# Minibinder changes against a Desulfovibrionaceae ribosomal-protein-alanine acetyltransferase

The target was ribosomal-protein-alanine acetyltransferase from Desulfovibrionaceae, possibly a single domain of it.

Target sequence: MQPDATSPASGAQTAGRAAPDEPLQQTGGPQSAAPEHLGASDAEALAALEGACFPDAWDASAFAAALARPHVRAYGIRDGDTLAAYGVFHFLGDEFEVINIAVAPARRGQRLGSRLFVHVLQQADKAGMLQGHLEVRAGNEPAKRLYLRHGFAVVGVRKRYYPDTGEDALVMRRTAGQGASANNNPISGTR

Starting binder sequence: MRKLIRYTFYFDSNGSDRPVVFYEDVDLDDPDEVKKFLSRLERLKDELKKLSDDKYYVYAEIEIV

All structures and binding effects described here were predicted by computation rather than measured in a laboratory.

## Tryptophan in place of Tyr10, asparagine in place of Asp17, lysine in place of Leu48

The starting binder was the first baseline. Its helix residue Leu48 packed against the target's His71 and Leu92, loop residue Asp17 formed a salt bridge with target Arg69, and Tyr10, on the first strand, had no stable contact.

The mutant was a far poorer predicted binder. Trp10 only grazed the target, Asn17 lost the salt bridge, and Lys48 kept just the Leu92 contact, which binder Leu44 and Glu47 both lost. Removing an ion pair while putting a charge on a hydrophobic patch probably explained the drop.

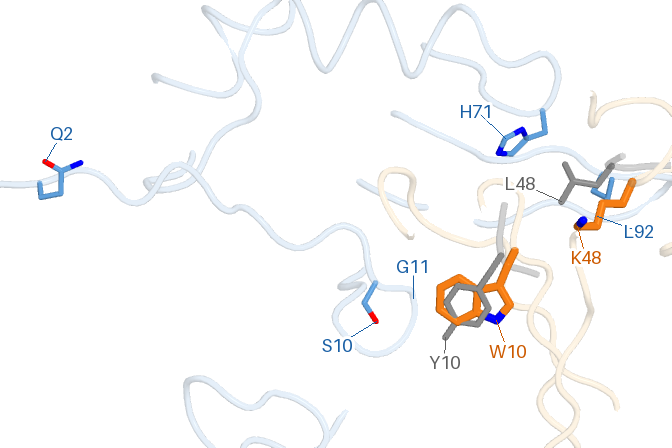
Lysine in place of Leu48 and tryptophan in place of Tyr10, with old side chains gray, new ones orange, and target residues, including His71 and Leu92, blue. Here and below, any dashes link polar atoms that lie close in one sampled model; the text follows the consensus of the predictions, so the two can differ.

## Phenylalanine in place of Leu44, glycine in place of Glu47

Both helix residues lay against target Leu92, and Glu47 also hydrogen-bonded to the backbone of target Gly93.

The predicted effect was negative. The binder shifted, Phe44 met target Glu95 instead, Gly47 made no lasting contact, and binder Leu48 lost its packing. The helix had apparently come unseated, through added bulk, a missing side chain or both.

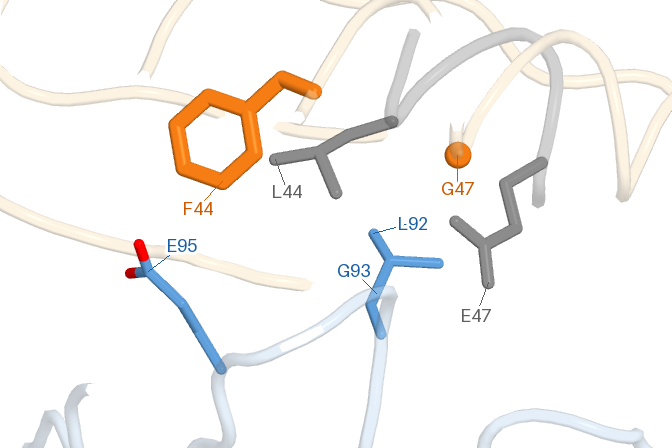
Phenylalanine in place of Leu44 and glycine in place of Glu47, with target Leu92, Gly93 and Glu95.

## Lysine in place of Val21, serine in place of Glu24

On the binder's second strand, Val21 made a backbone hydrogen bond to target Glu97, while Glu24 only brushed target Arg173.

This pair was computed to be favorable and became the baseline. Lys21 kept the backbone bond and added packing and a salt bridge with target Glu135; Ser24 remained marginal. A polar side chain may have suited these acidic surroundings better than valine, though neither change was tested alone.

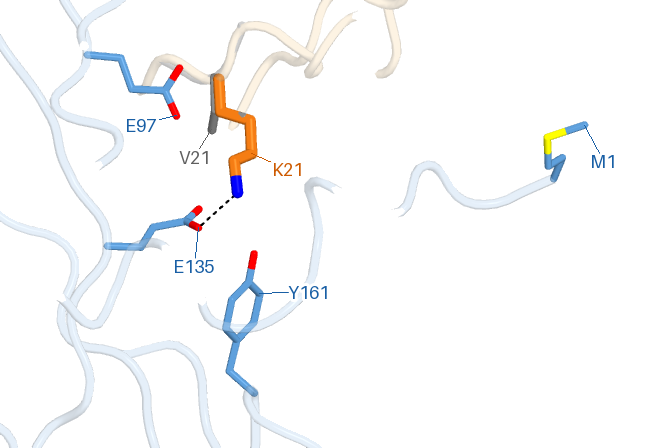
Lysine in place of Val21, with target Glu97, Glu135 and Tyr161.

## Tryptophan in place of Tyr10, serine in place of Asp30, valine in place of Glu61

Binder Tyr10, loop residue Asp30 and third-strand Glu61 all lacked steady target contacts.

The predicted effect was neutral, and the baseline stayed. The replacements formed no steady contacts either, which probably explained the tolerance.

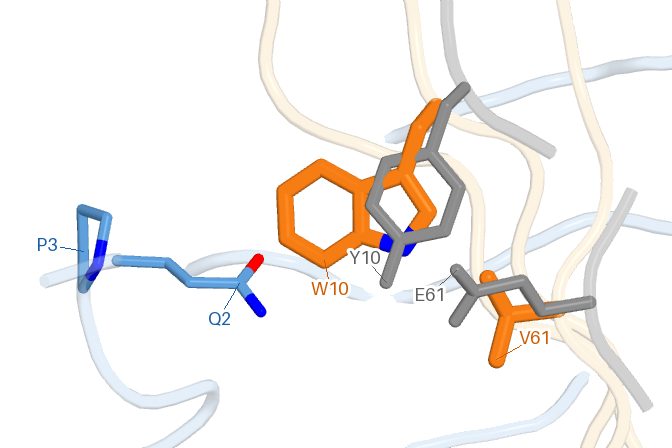
Tryptophan in place of Tyr10 and valine in place of Glu61, with target Gln2 and Pro3.

## Glycine in place of Pro19, isoleucine in place of Tyr23

Binder loop residue Pro19 skimmed target His90 and Glu97. Tyr23, on the second strand, packed against the target's His133, Glu135 and Val171, hydrogen-bonded to Glu135, and made a backbone bond with His133.

The mutant was computed to be strongly unfavorable. Gly19 stayed peripheral, but the pose moved, and Ile23 made backbone bonds to target Glu95 and Gln131 instead, still touching His133. Tyrosine's ring and hydroxyl may have held the strand in register, and glycine may also have loosened the loop.

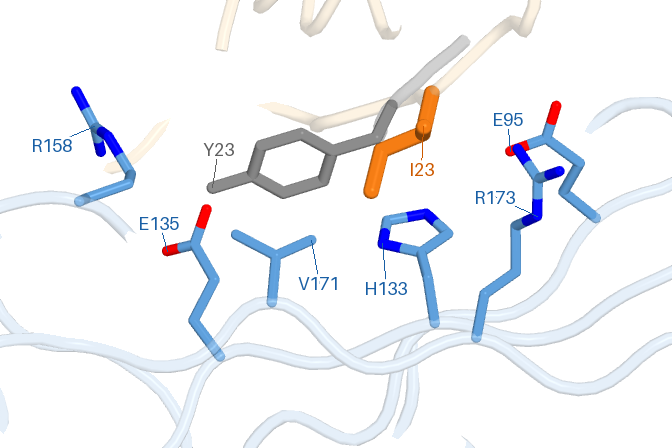
Isoleucine in place of Tyr23, with target Glu95, His133, Glu135 and Val171.

## Tryptophan in place of Tyr10, isoleucine in place of Val20

Binder Tyr10 had no firm contact, and second-strand Val20 rested on target His90.

Predicted binding was about the same, so neither change was kept. Trp10 reached target Ser7, and the larger Ile20 spanned target His71, His90 and Leu92, but the extra packing brought no clear benefit.

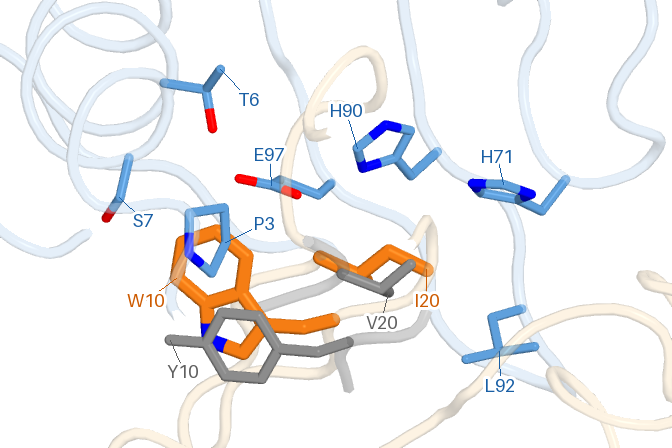
Isoleucine in place of Val20 and tryptophan in place of Tyr10, with target Ser7, His71, His90 and Leu92.

## Lysine in place of Tyr10, threonine in place of Lys21, lysine in place of Arg40

Binder Lys21 paired with target Glu135, and Arg40, in the helix, formed salt bridges with target Asp94 and Glu95. Tyr10 had no steady partner.

The mutant was computed to be neutral, leaving the baseline in place. Lys10 made no steady contact, and Thr21 kept only the backbone bond to target Glu97. Lys40 held target Glu95, while binder Arg43 took over Asp94. The salt bridge from position 21 therefore seemed dispensable, at least in this combination.

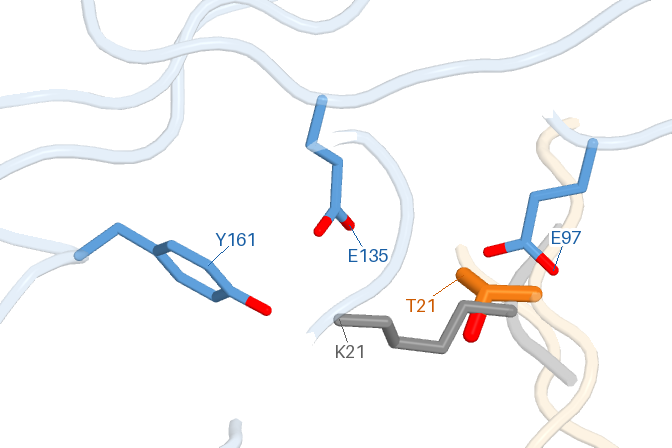
Threonine in place of Lys21, with target Glu97, Glu135 and Tyr161.

## Lysine in place of Tyr7, tyrosine in place of Arg40

Tyr7, on the binder's first strand, hydrogen-bonded to target Glu95, part of the acidic pair held by Arg40.

The predicted effect was negligible, and the mutant was set aside. The pose shifted, with Lys7 forming a salt bridge to Glu95 and Tyr40 hydrogen-bonding to both acids. The two positions had traded roles, perhaps preserving the charge balance.

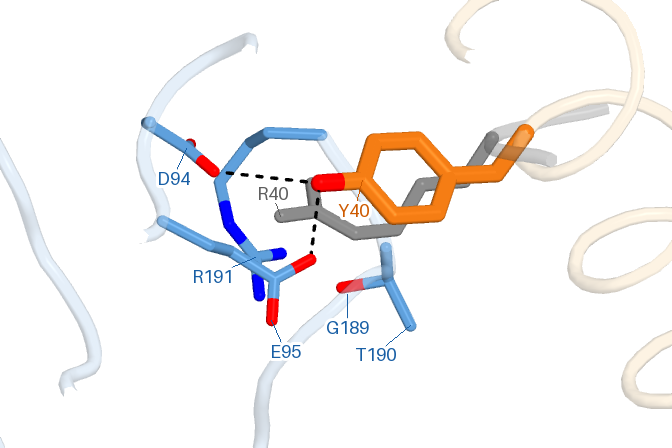
Tyrosine in place of Arg40, with target Asp94, Glu95 and Arg191.

## Threonine in place of Tyr23, arginine in place of Glu47, lysine in place of Leu48

Binder Tyr23 lay across target His133, Glu135 and Val171, while Glu47 and Leu48 covered target Leu92.

The predicted effect was strongly negative. No reliable bound arrangement emerged, so new contacts could not be assigned. Losing the ring while adding two positive charges by a hydrophobic patch may have disrupted both strand and helix contacts.

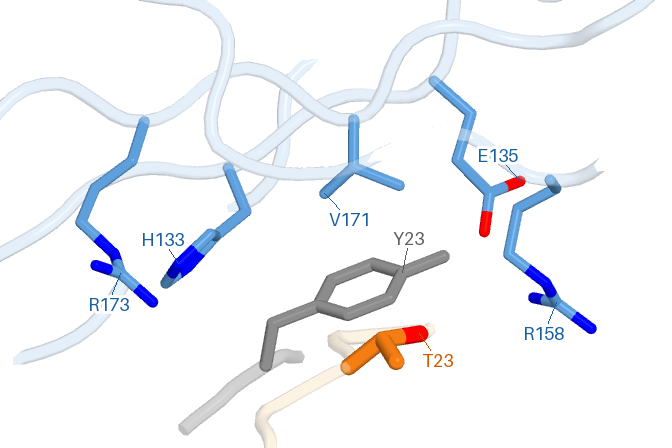
Threonine in place of Tyr23, overlaid on the baseline pose, with target His133, Glu135 and Val171.

## Tryptophan in place of Tyr10, proline in place of Ser16

Neither binder Tyr10 nor loop residue Ser16 engaged the target consistently.

The mutant was a comparable predicted binder and was not adopted. Trp10 found no stable partner and Pro16 just grazed target Arg69, suggesting that this loop position tolerated a more rigid residue.

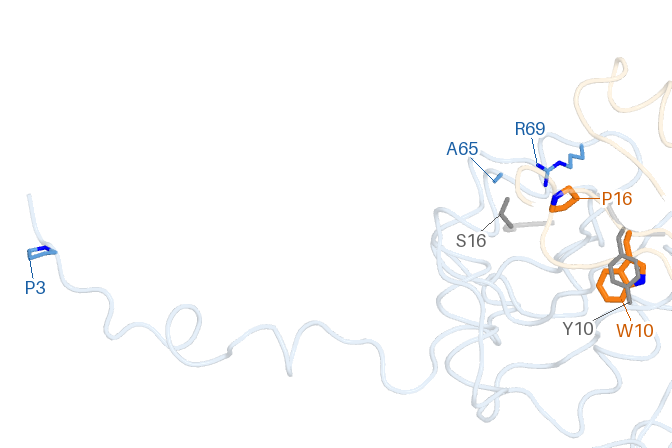
Proline in place of Ser16 and tryptophan in place of Tyr10, with target Pro3, Ala65 and Arg69.

## Tryptophan in place of Arg18, arginine in place of Tyr23, asparagine in place of Arg40

Binder loop residue Arg18 formed a salt bridge with target Glu50 and packed against Trp58 and Ile99. Tyr23 sat on target His133, Glu135 and Val171, and Arg40 held the acidic pair.

The combination was computed to be highly unfavorable, and its placement on the target was uncertain. Three well-connected side chains had gone together, so the loss could not be traced to one.

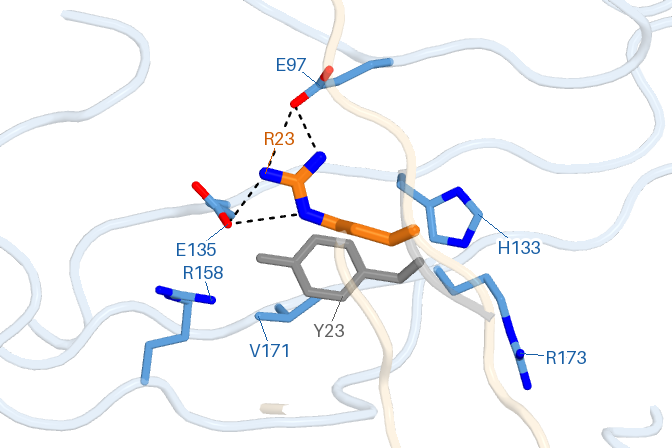
Arginine in place of Tyr23, with target His133, Glu135, Arg158 and Arg173.

## Tryptophan in place of Tyr10, valine in place of Glu61

Both binder strand residues were without persistent target contacts.

The predicted effect was neutral, and the baseline held. Neither replacement engaged the target, matching the earlier mutant that also carried Ser30.

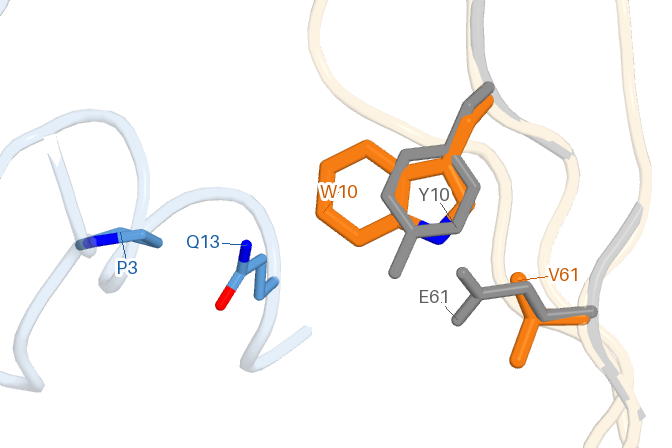
Tryptophan in place of Tyr10 and valine in place of Glu61, with target Pro3 and Gln13.

## Tryptophan in place of Tyr10, serine in place of Lys49, leucine in place of Ser52

Binder Tyr10 and helix residue Lys49 had no stable contacts, and Ser52, further along the helix, lightly touched target Arg69.

The mutant was a better predicted binder, and all three changes entered the baseline. Trp10 packed against target Ser7, Ser49 stayed clear, Leu52 brushed target Arg69 and His71, and binder Arg18 gained target Thr14. These contacts did not readily explain the gain. Trp10 had reached Ser7 before without benefit, so the helix changes may have mattered.

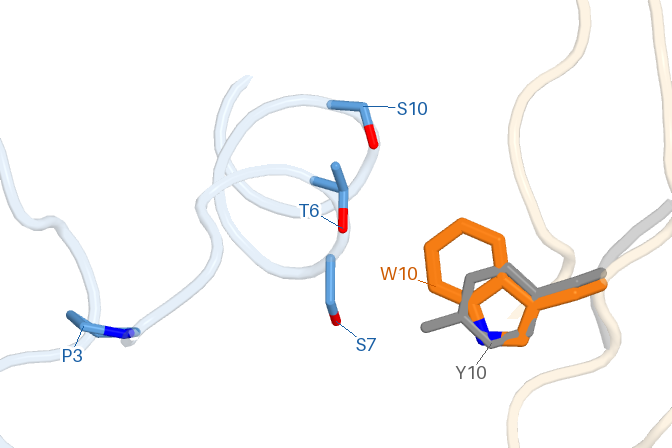
Tryptophan in place of Tyr10, with target Thr6, Ser7 and Ser10.

## Asparagine in place of Tyr23, aspartate in place of Tyr56

In this baseline, binder Tyr23 also hydrogen-bonded to target Arg158. Loop residue Tyr56 packed against target Arg69 and hydrogen-bonded to it.

The predicted effect was negative. Asn23 kept the backbone bond and the target Val171 contact and hydrogen-bonded to target His133 and Arg173, but lost Glu135 and Arg158. Asp56 did not engage Arg69 despite its opposite charge. Short polar side chains apparently lacked the reach and surface of the rings.

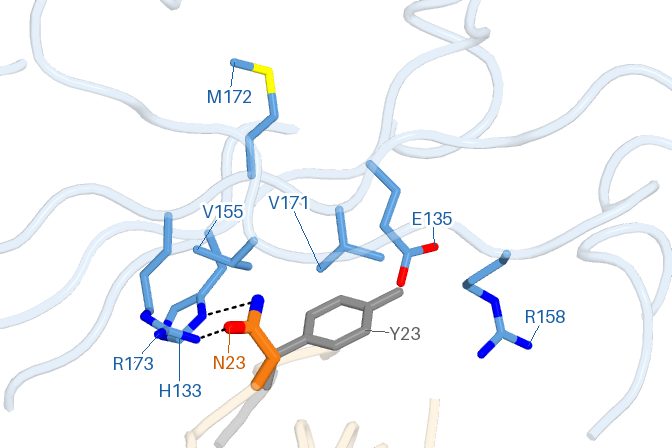
Asparagine in place of Tyr23, with target His133, Glu135, Arg158, Val171 and Arg173.

## Arginine in place of Tyr23, alanine in place of Leu52, phenylalanine in place of Tyr56

Binder Tyr23 linked target His133, Glu135, Arg158 and Val171. Leu52 brushed target Arg69 and His71, and Tyr56 bonded to Arg69.

This mutant was a much poorer predicted binder, with no dependable model of the complex. Arg23 may have been repelled by target Arg158 and Arg173, and Phe56 lacked a hydrogen-bonding hydroxyl, but neither effect was isolated.

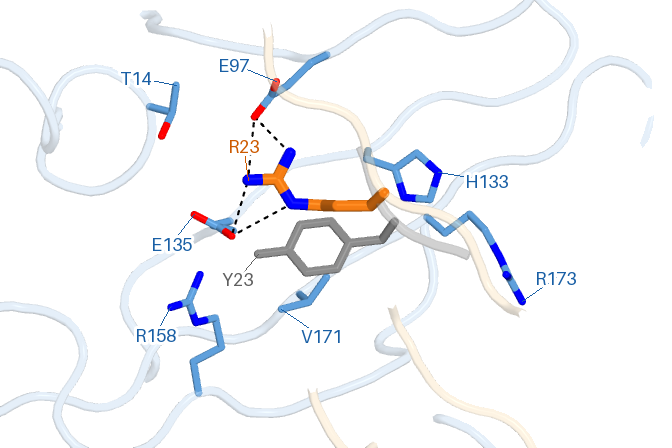
Arginine in place of Tyr23, with target His133, Glu135, Arg158 and Arg173.

## Tyrosine in place of Lys3, isoleucine in place of Val20, valine in place of Glu61

Binder Val20 packed against target His90, whereas first-strand Lys3 and third-strand Glu61 had no steady contacts.

The changes were computed to be neutral and were not retained. Ile20 added target His71, again without clear benefit, and the other two remained unengaged.

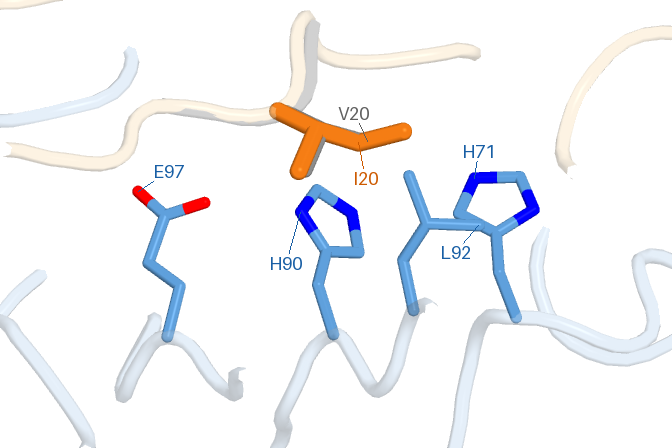
Isoleucine in place of Val20, with target His71, His90, Leu92 and Glu97.

## The best design and what the target wants

The best predicted binder differed from the start by carrying Trp10, Lys21, Ser24, Ser49 and Leu52, and its interface was modelled with confidence.

Final binder sequence: MRKLIRYTFWFDSNGSDRPVKFYSDVDLDDPDEVKKFLSRLERLKDELSKLLDDKYYVYAEIEIV

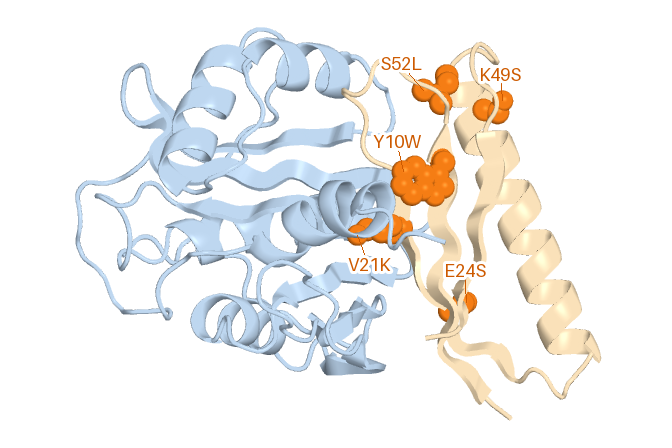
The whole final complex, with the target pale blue, the binder pale orange, and side chains that differ from the start as orange spheres.

The predictions favored a binder strand with backbone bonds from positions 21 and 23 to target Glu97 and His133, and tyrosine at 23 for both packing and hydrogen bonding. Every mutant lacking that tyrosine fared worse, although each carried other changes. Position 21 accepted lysine or threonine, and position 20 valine or isoleucine.

Around target Leu92, the favored designs kept hydrophobic Phe22, Leu44 and Leu48, along with Glu47. They met target Arg69 with Asp17 and Tyr56, and target Asp94 and Glu95 with a positive charge from position 40 or 7. Positions 10, 16, 30 and 61 appeared tolerant. The predictions argued against combinations that replaced Tyr23, put lysine at 48, disturbed the helix packing at 44 and 47, or removed the partners of target Arg69.